# Covering a strand edge and its oily flanks on a tRNA-splicing endonuclease

An exposed beta strand poses a double chemical problem. Its backbone offers hydrogen bonds only to a well-aligned partner, while the surrounding side chains mix oily patches with charges that are costly to remove from water. The target here, a tRNA-splicing endonuclease from Thermococci (possibly just one domain of it), presented such a strand alongside a helix and a polar loop.

Target sequence: MIIFYLSGDRVFSTDQNAINGLYNKRYFGKVVEGKLFLSLLEAAYLVERGKIEVRDGKRKLSLEEIMNLGRARDELFDAKYLVYKDLRDRGYTVKSGLKFGSHFRVYRRGMEEHSEWLVWVVPENSRLSPNDITARVRVAHGVRKNMIMAIVDEDADVTYYKVEWVKF

Starting minibinder, 69 residues: MKIRIRRIGKDRDKDRAKPTFNSFFEWLEEQFKDEPNVKINYKMNYEPDPDFDGKIFSFTLILKMEEKE

Computed backbone of the complex, before any changes:
């Protein structure tokens, strides 16, 4: 069992087996100065699947405790986790889309660089404005990626919609 | 600005794609019911998805906004 330690809004390990198995082979997290850092979403996913253990000092954190840490920092954490888990379970690599104004940047092996998805997580009870859509589709078009709207309903089901700027 | 929105994903075959798509369209109309510059036109097709292993319904959402000059 690989142990990760809580550090602020992330968890880390220096375990070389974690770097090889999770980062190099499965594309989890980021390696910075010999440490593999995982987001709380990544940590929750790997804990739920029994792949890692997370500790705060000496105390082992439960999945619920990790989820609560995420909820405290992000109102969308539960919806994001449902989408994150669904995409990972389908075999996609899921990375932060923050620099593109989206929640996730998603791809699979063999996918061309400009076929990557920019995924926007939307709970069904959300209220949208036209600009919520147009701003995001403009960014996706400008960086030549696909905008995906992931709707999360009350039953925790996720439905995906491709959103495209139609040019003449 | 014209925007096309298409449902994607293999799993929708099991969910009776037509009812799910109709529910999404109604949800979308509710989001923009008070937006006079938003027109929603649709054409529904149930066909193999060229981008994904599955079937899709497709429709075109047309959004009009004043552009900042």
């Amino acid at each position: 069992m690989i142990i990760f330690y809580l550090s602020g809004d992330r968890v880390f390990s220096t375990d070389q087996n974690a770097i090889n198995g999770l980062y190099n082979k499965r594309y989890f997290g980021k390696v910075v100065e010999g440490k593999l850092f995982l987001s709380l979403l990544e940590a929750a996913y790997l804990v739920e699947r029994g792949k890692i253990e997370v500790r705060d000092g000496k105390r082992k954190l439960s999945l619920e405790e990790i989820m609560n840490l995420g909820r405290a920092r992000d109102e969308l954490f539960d919806a994001k986790y449902l989408v994150y888990k669904d995409l990972r379970d389908r075999g996609y690599t899921v990375k932060s889309g923050l620099k593109f104004g989206s929640h996730f940047r998603v791809y699979r092996r063999g996918m061309e660089e400009h076929s990557e998805w920019l995924v926007w997580v939307v709970p069904e009870n959300s209220r949208l404005s036209p600009n919520d859509i147009t701003a995001r589709v403009r960014v996706a078009h400008g960086v030549r990626k696909n905008m995906i709207m992931a709707i999360v309903d009350e039953d925790a089901d996720v439905t995906y919609y491709k959103v495209e700027w139609v040019k003449f | 600005m014209k925007i096309r929105i298409r449902r994607i994903g293999k799993d929708r075959d099991k969910d009776r794609a037509k009812p799910t798509f109709n529910s999404f369209f109604e949800w979308l109309e509710e989001q923009f019911k008070d937006e006079p510059n938003v027109k929603i036109n649709y054409k529904m097709n149930y066909e193999p998805d060229p981008d994904f292993d599955g079937k899709i319904f497709s429709f075109t959402l047309i959004l009009k906004m004043e552009e900042k000059e």

Nothing was measured in a lab: every structure and every outcome came from computational prediction.

The binder's first strand paired with the target's from Y160 to V166, and its helix lay against the target's sheet and the loop from E124 to S129. Residues numbered above 100 here all belong to the target. Each candidate was built on, and compared with, the best design so far, called the reference.

## The target's helix and sheet face

The first candidate changed M to S at position 65, in the binder's third strand, where methionine rested on P130 and T134 of the target's helix. Carrying this mutation, the complex was predicted to be less stable than the reference. Serine made no lasting contact and was probably too short and polar to cover the patch.

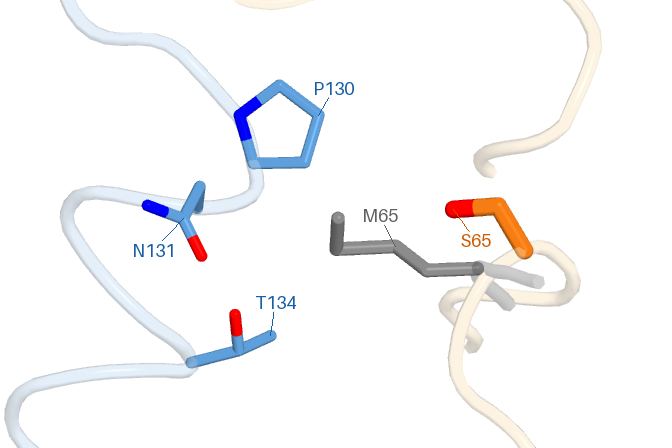
M to S at position 65 near target P130, N131 and T134, with the old side chain in gray, the new one in orange and target residues in blue. Throughout, dashed lines are the polar contacts of just the one model drawn; the discussion ignores those that don't recur across predictions.

Another candidate changed M to I at position 65, replacing the same methionine over P130 and T134. For this binder, the mutation helped predicted binding, and it became part of the reference. Isoleucine kept both contacts, although binder R6 lost its salt bridge to E164. A stiffer, branched side chain that suits strands may have covered the patch with less loss of freedom.

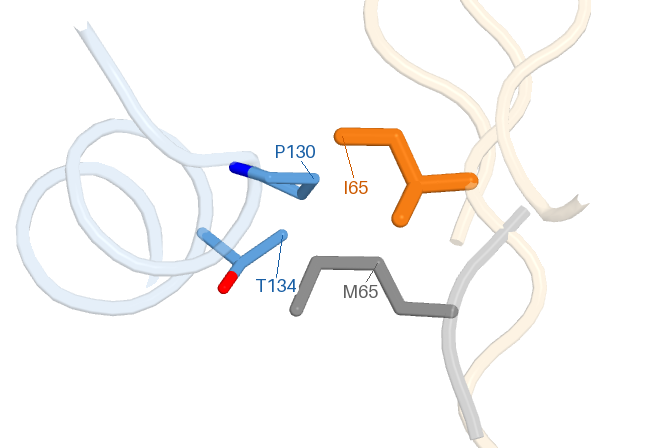
M to I at position 65 beside target P130 and T134, with the old binder laid onto the new pose.

In the binder's helix, F to Y at position 24 altered a ring that sat against M149, I151 and Y161 on the target's sheet. The variant's modelled grip loosened sharply. Tyrosine retained only the Y161 contact. Its hydroxyl probably fitted poorly among oily side chains, where it would give up water without finding a replacement partner.

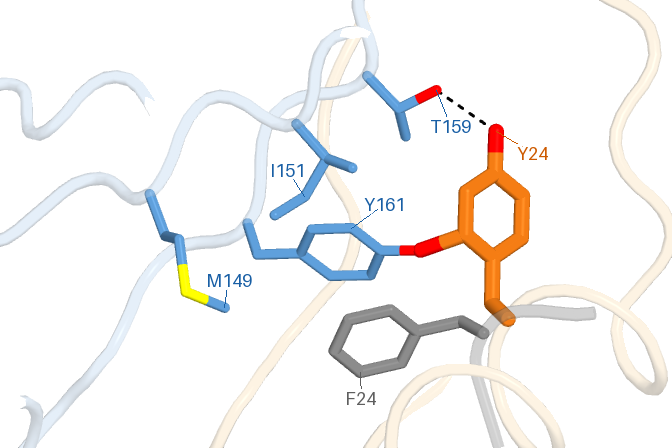
F to Y at position 24, with target M149, I151, T159 and Y161.

## The paired strand

Consider R to Q at position 6. Arginine hydrogen-bonded to K162 backbone to backbone, while its positive charge lay near that lysine's own. The mutation left predicted binding about the same and was not kept. Glutamine preserved the backbone bond and removed the like-charge pairing, suggesting that the charge mattered little on balance.

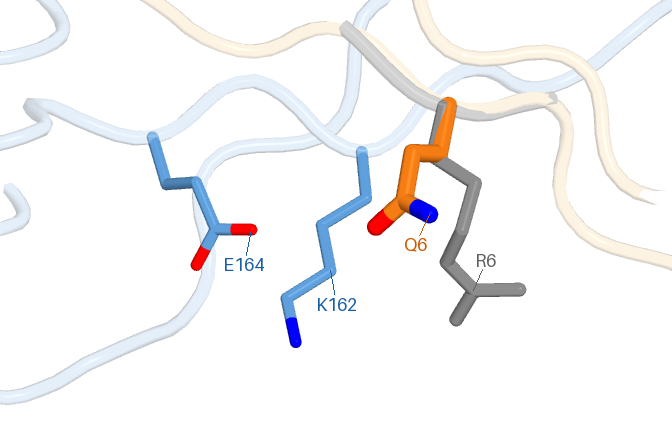
R to Q at position 6, with target K162 and E164.

Just past the strand's end came I to F at position 8. Isoleucine nestled among W117, I148, Y160 and K162 and made a backbone hydrogen bond with Y160. Next to the reference, the variant was predicted to bind far worse. Yet phenylalanine kept all those contacts and added Y161, and the R6 salt bridge to E164 returned. The contacts did not explain the loss, though a broad, flat ring may have strained a pocket better suited to isoleucine.

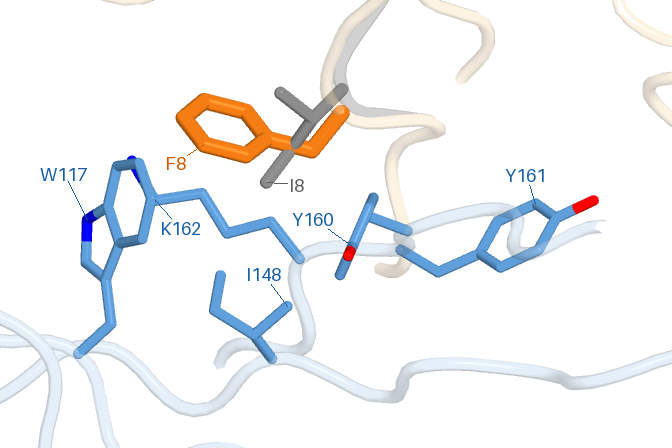
I to F at position 8 among target W117, I148, Y160, Y161 and K162.

## The binder's helix and the edges of the site

W to L at position 27 replaced a helix tryptophan that spanned V122, L128 and I151 and hydrogen-bonded to the backbone of E124. With this mutation, the modelled complex appeared less stable than the reference. Leucine reached only L128, and binder F59 lost touch with Y161. The site probably needed the indole's breadth, and perhaps its NH donor too.

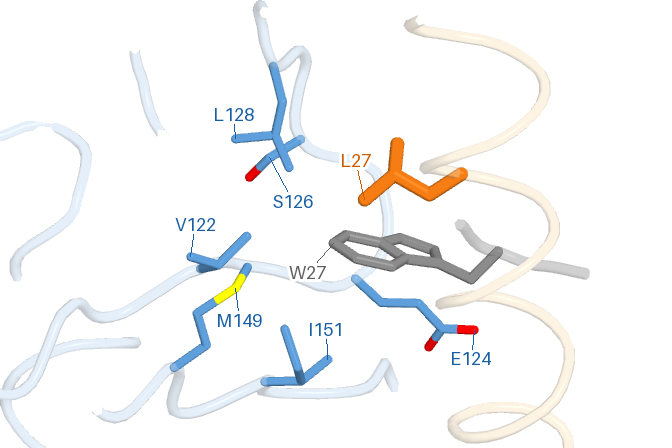
W to L at position 27, with target V122, E124, S126, L128, M149 and I151.

In the loop after the binder's helix, E to L at position 35 changed a glutamate that leaned on P130. The mutation hindered predicted binding. Leucine still touched P130, so the extra oiliness bought no new partner, while binder F24 slipped off M149. That small shift may have contributed, but the cause was unclear.

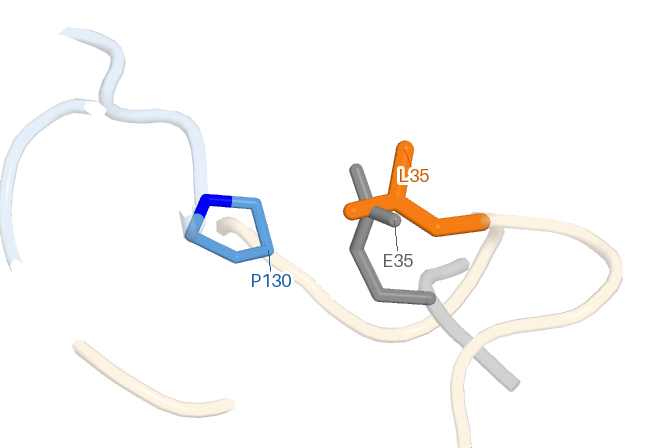
E to L at position 35 beside target P130.

I to P at position 8 returned to the isoleucine that filled the pocket by W117 and I148 and bonded to the backbone of Y160. The predicted grip loosened drastically, and no reliable bound arrangement emerged. Proline lacks a backbone NH and restricts the chain's geometry, so it plausibly disrupted both strand pairing and pocket filling.

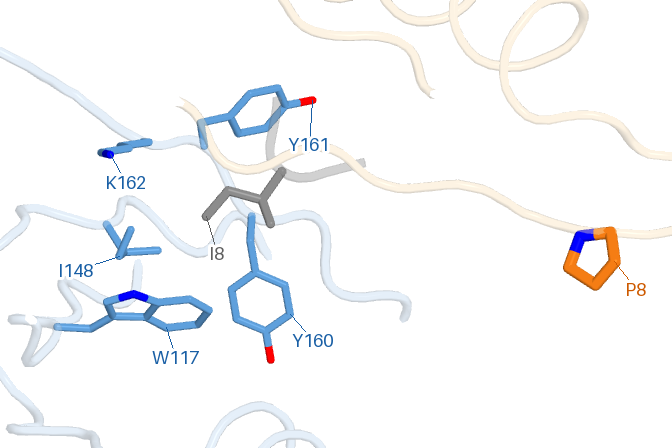
I to P at position 8, with the variant laid onto the reference's pose near target W117, I148, Y160, Y161 and K162.

Now take K to Q at position 2, at the other end of the binder's first strand. Lysine lay against V166 and shared a backbone hydrogen bond with it. The mutation hurt predicted binding. Glutamine kept both interactions, leaving no visible explanation for the decline.

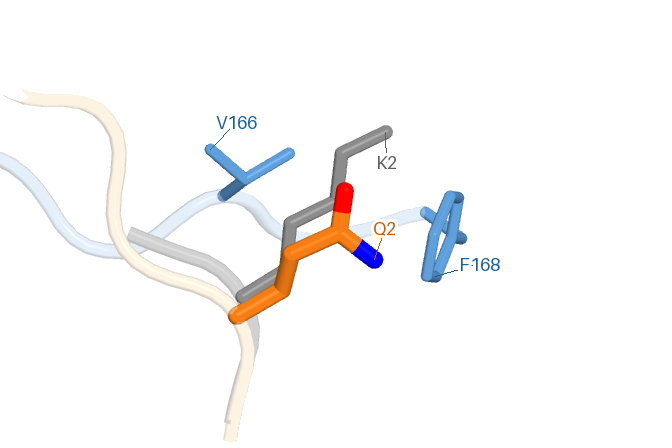
K to Q at position 2, with target V166 and F168.

Near the binder's tail, E to H at position 67 replaced a glutamate that formed a salt bridge with R138 on the target's helix. Compared with the reference, the variant was expected to bind worse. Histidine only grazed R138. Being mostly neutral, it probably could not replace the carboxylate's attraction to arginine.

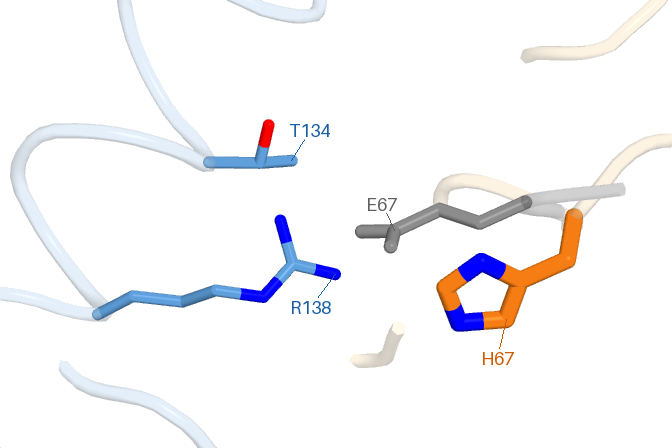
E to H at position 67, with target T134 and R138.

## The target's loop and the surfaces around it

One candidate combined I to M at position 3, T to I at position 20 and Q to G at position 31. In the reference, I3 in the binder's strand lightly brushed I133, T134, V163, E164 and V166. In its helix, T20 skimmed Y161, while Q31 lay on L128 and hydrogen-bonded to the backbones of S126 and L128. Carrying all three, the complex was predicted to be far less stable. M3 settled against I133, V137 and V163, I20 still only skimmed Y161, and G31 lost the hydrogen bonds. Glycine may also have weakened the helix, but no single mutation could be blamed.

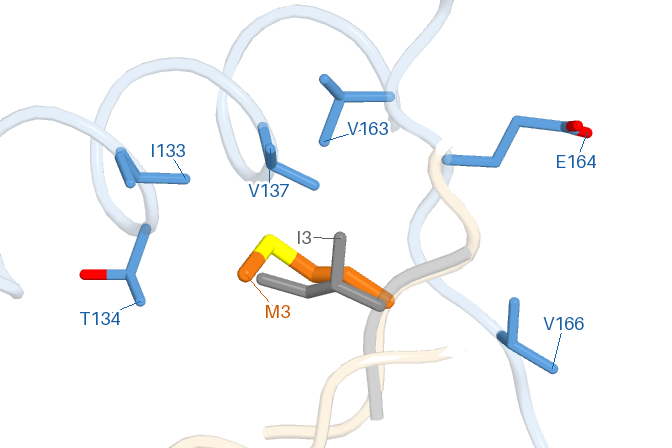
I to M at position 3, with target I133, T134, V137, V163, E164 and V166.

Q to E at position 31 gave a negative charge to the glutamine site facing the backbones of S126 and L128. This mutation improved predicted binding and joined I65 in the reference. Glutamate kept the bond to L128, lay against R127 and formed a salt bridge with it. Pairing with that arginine at almost unchanged side-chain size was the likely benefit, although contacts also shifted elsewhere: binder I3 gained T134 and V137, while I65 left P130.

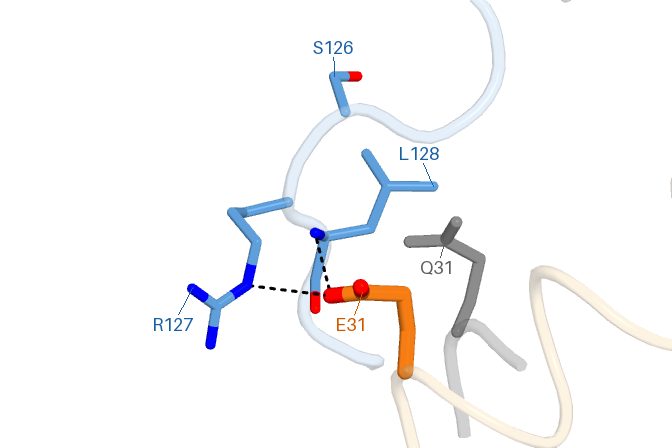
Q to E at position 31, with target S126, R127 and L128.

Back on the paired strand, R to V at position 6 replaced the arginine that bonded to the backbone of K162 and sat near its charge. The modelled grip weakened greatly, with no dependable bound structure to inspect. Lost charge alone was an unlikely cause, since glutamine had been tolerated. The position may prefer a long, polar side chain beside K162 and E164.

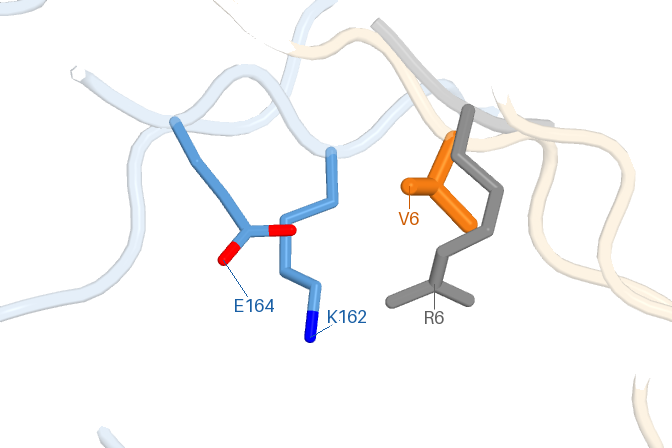
R to V at position 6, with target K162 and E164.

Then there was E to Y at position 35, the loop glutamate resting on P130. It made no real difference to predicted binding, so glutamate stayed. Tyrosine touched both S129 and P130, while binder S23 lost a hydrogen bond to E124. Given the leucine result, this spot may tolerate side chains with a polar tip better than purely oily ones.

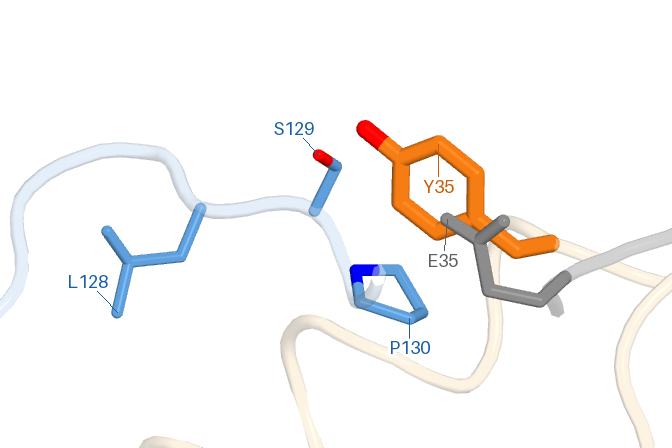
E to Y at position 35, with target L128, S129 and P130.

Another combination brought together T to K at position 20, F to L at position 32 and L to M at position 63. In the binder's helix, T20 had only glancing contact with T159 and Y161, and F32 covered L128, S129, P130 and I133. L63, in the third strand, had no persistent partner. Next to the reference, this variant was predicted to bind better, and all three mutations were carried forward. K20 formed salt bridges with D153 and D157, the smaller L32 kept S129 and P130, and M63 reached I133. Charge pairing and repacking around I133 were both plausible benefits, but their shares could not be separated.

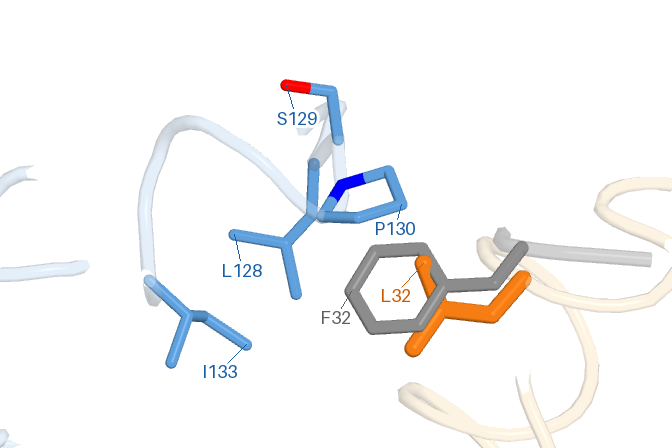
F to L at position 32, with target L128, S129, P130 and I133.

S to R at position 23 replaced a helix serine that hydrogen-bonded to E124. With this mutation, the modelled complex appeared about as stable as the reference, which stayed unchanged. Arginine formed salt bridges with E124 and D153, but binder K20 lost its own with D153 and D157. The neighbouring positive side chains probably competed for one acidic patch.

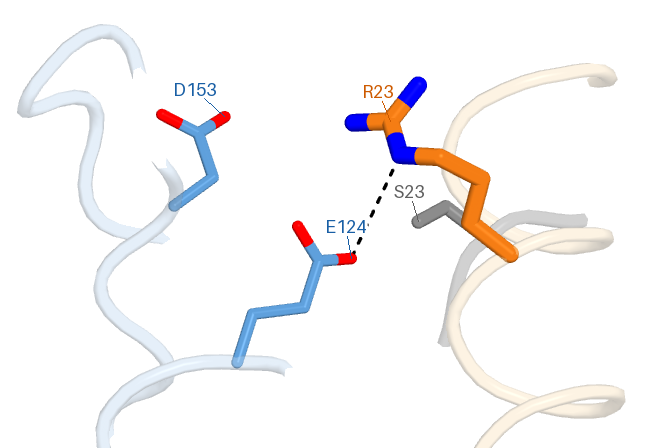
S to R at position 23, with target E124 and D153.

R to V at position 6 was also tried on the updated reference, where arginine's contact was the backbone hydrogen bond with K162. For this binder, the mutation severely hindered predicted binding. This time a bound structure emerged, with that bond intact and binder I65 touching P130 and T134. These contacts did not account for the loss, but the repeated result supported a preference that valine, though usually comfortable in strands, did not meet.

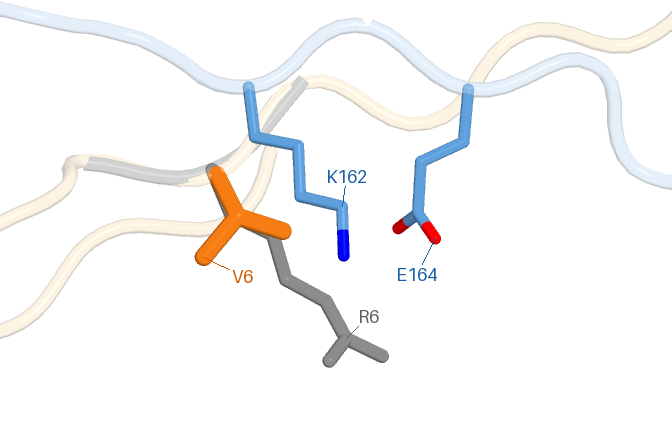
R to V at position 6 in the updated reference, beside target K162 and E164.

## The whole interface

The best design carried T to K at position 20, Q to E at position 31, F to L at position 32, L to M at position 63 and M to I at position 65. It was predicted to bind far better than the starting design, with a confidently modelled interface.

Final sequence: MKIRIRRIGKDRDKDRAKPKFNSFFEWLEEELKDEPNVKINYKMNYEPDPDFDGKIFSFTLIMKIEEKE

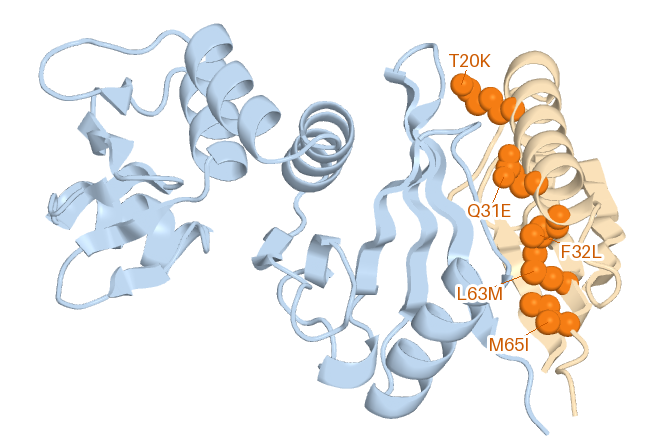
The final complex, with the target in pale blue, the binder in pale orange and side chains that differ from the start as orange spheres.

The predictions favored a binder strand paired through positions 2, 4, 6 and 8 with target V166, E164, K162 and Y160. Side chains mattered even where those bonds survived: lysine was preferred to glutamine at 2, arginine or glutamine to valine at 6, and isoleucine to phenylalanine at 8, where proline was also strongly disfavored.

On the binder's helix, they favored phenylalanine at 24, with no hydroxyl facing the oily sheet, and a broad tryptophan at 27 over V122, L128 and I151. Near the target's helix, isoleucine did best at 65, although its contacts came and went. L32 and M63 were supported only as a package with K20.

Around these oily contacts, the predictions favored matched charges: glutamate at 31 for R127, glutamate at 67 for R138 and, within that package, lysine at 20 for D153 and D157. They gave no reward for another positive charge at 23, and they argued against leucine at 35, a smaller leucine at 27 and a small polar residue at 65.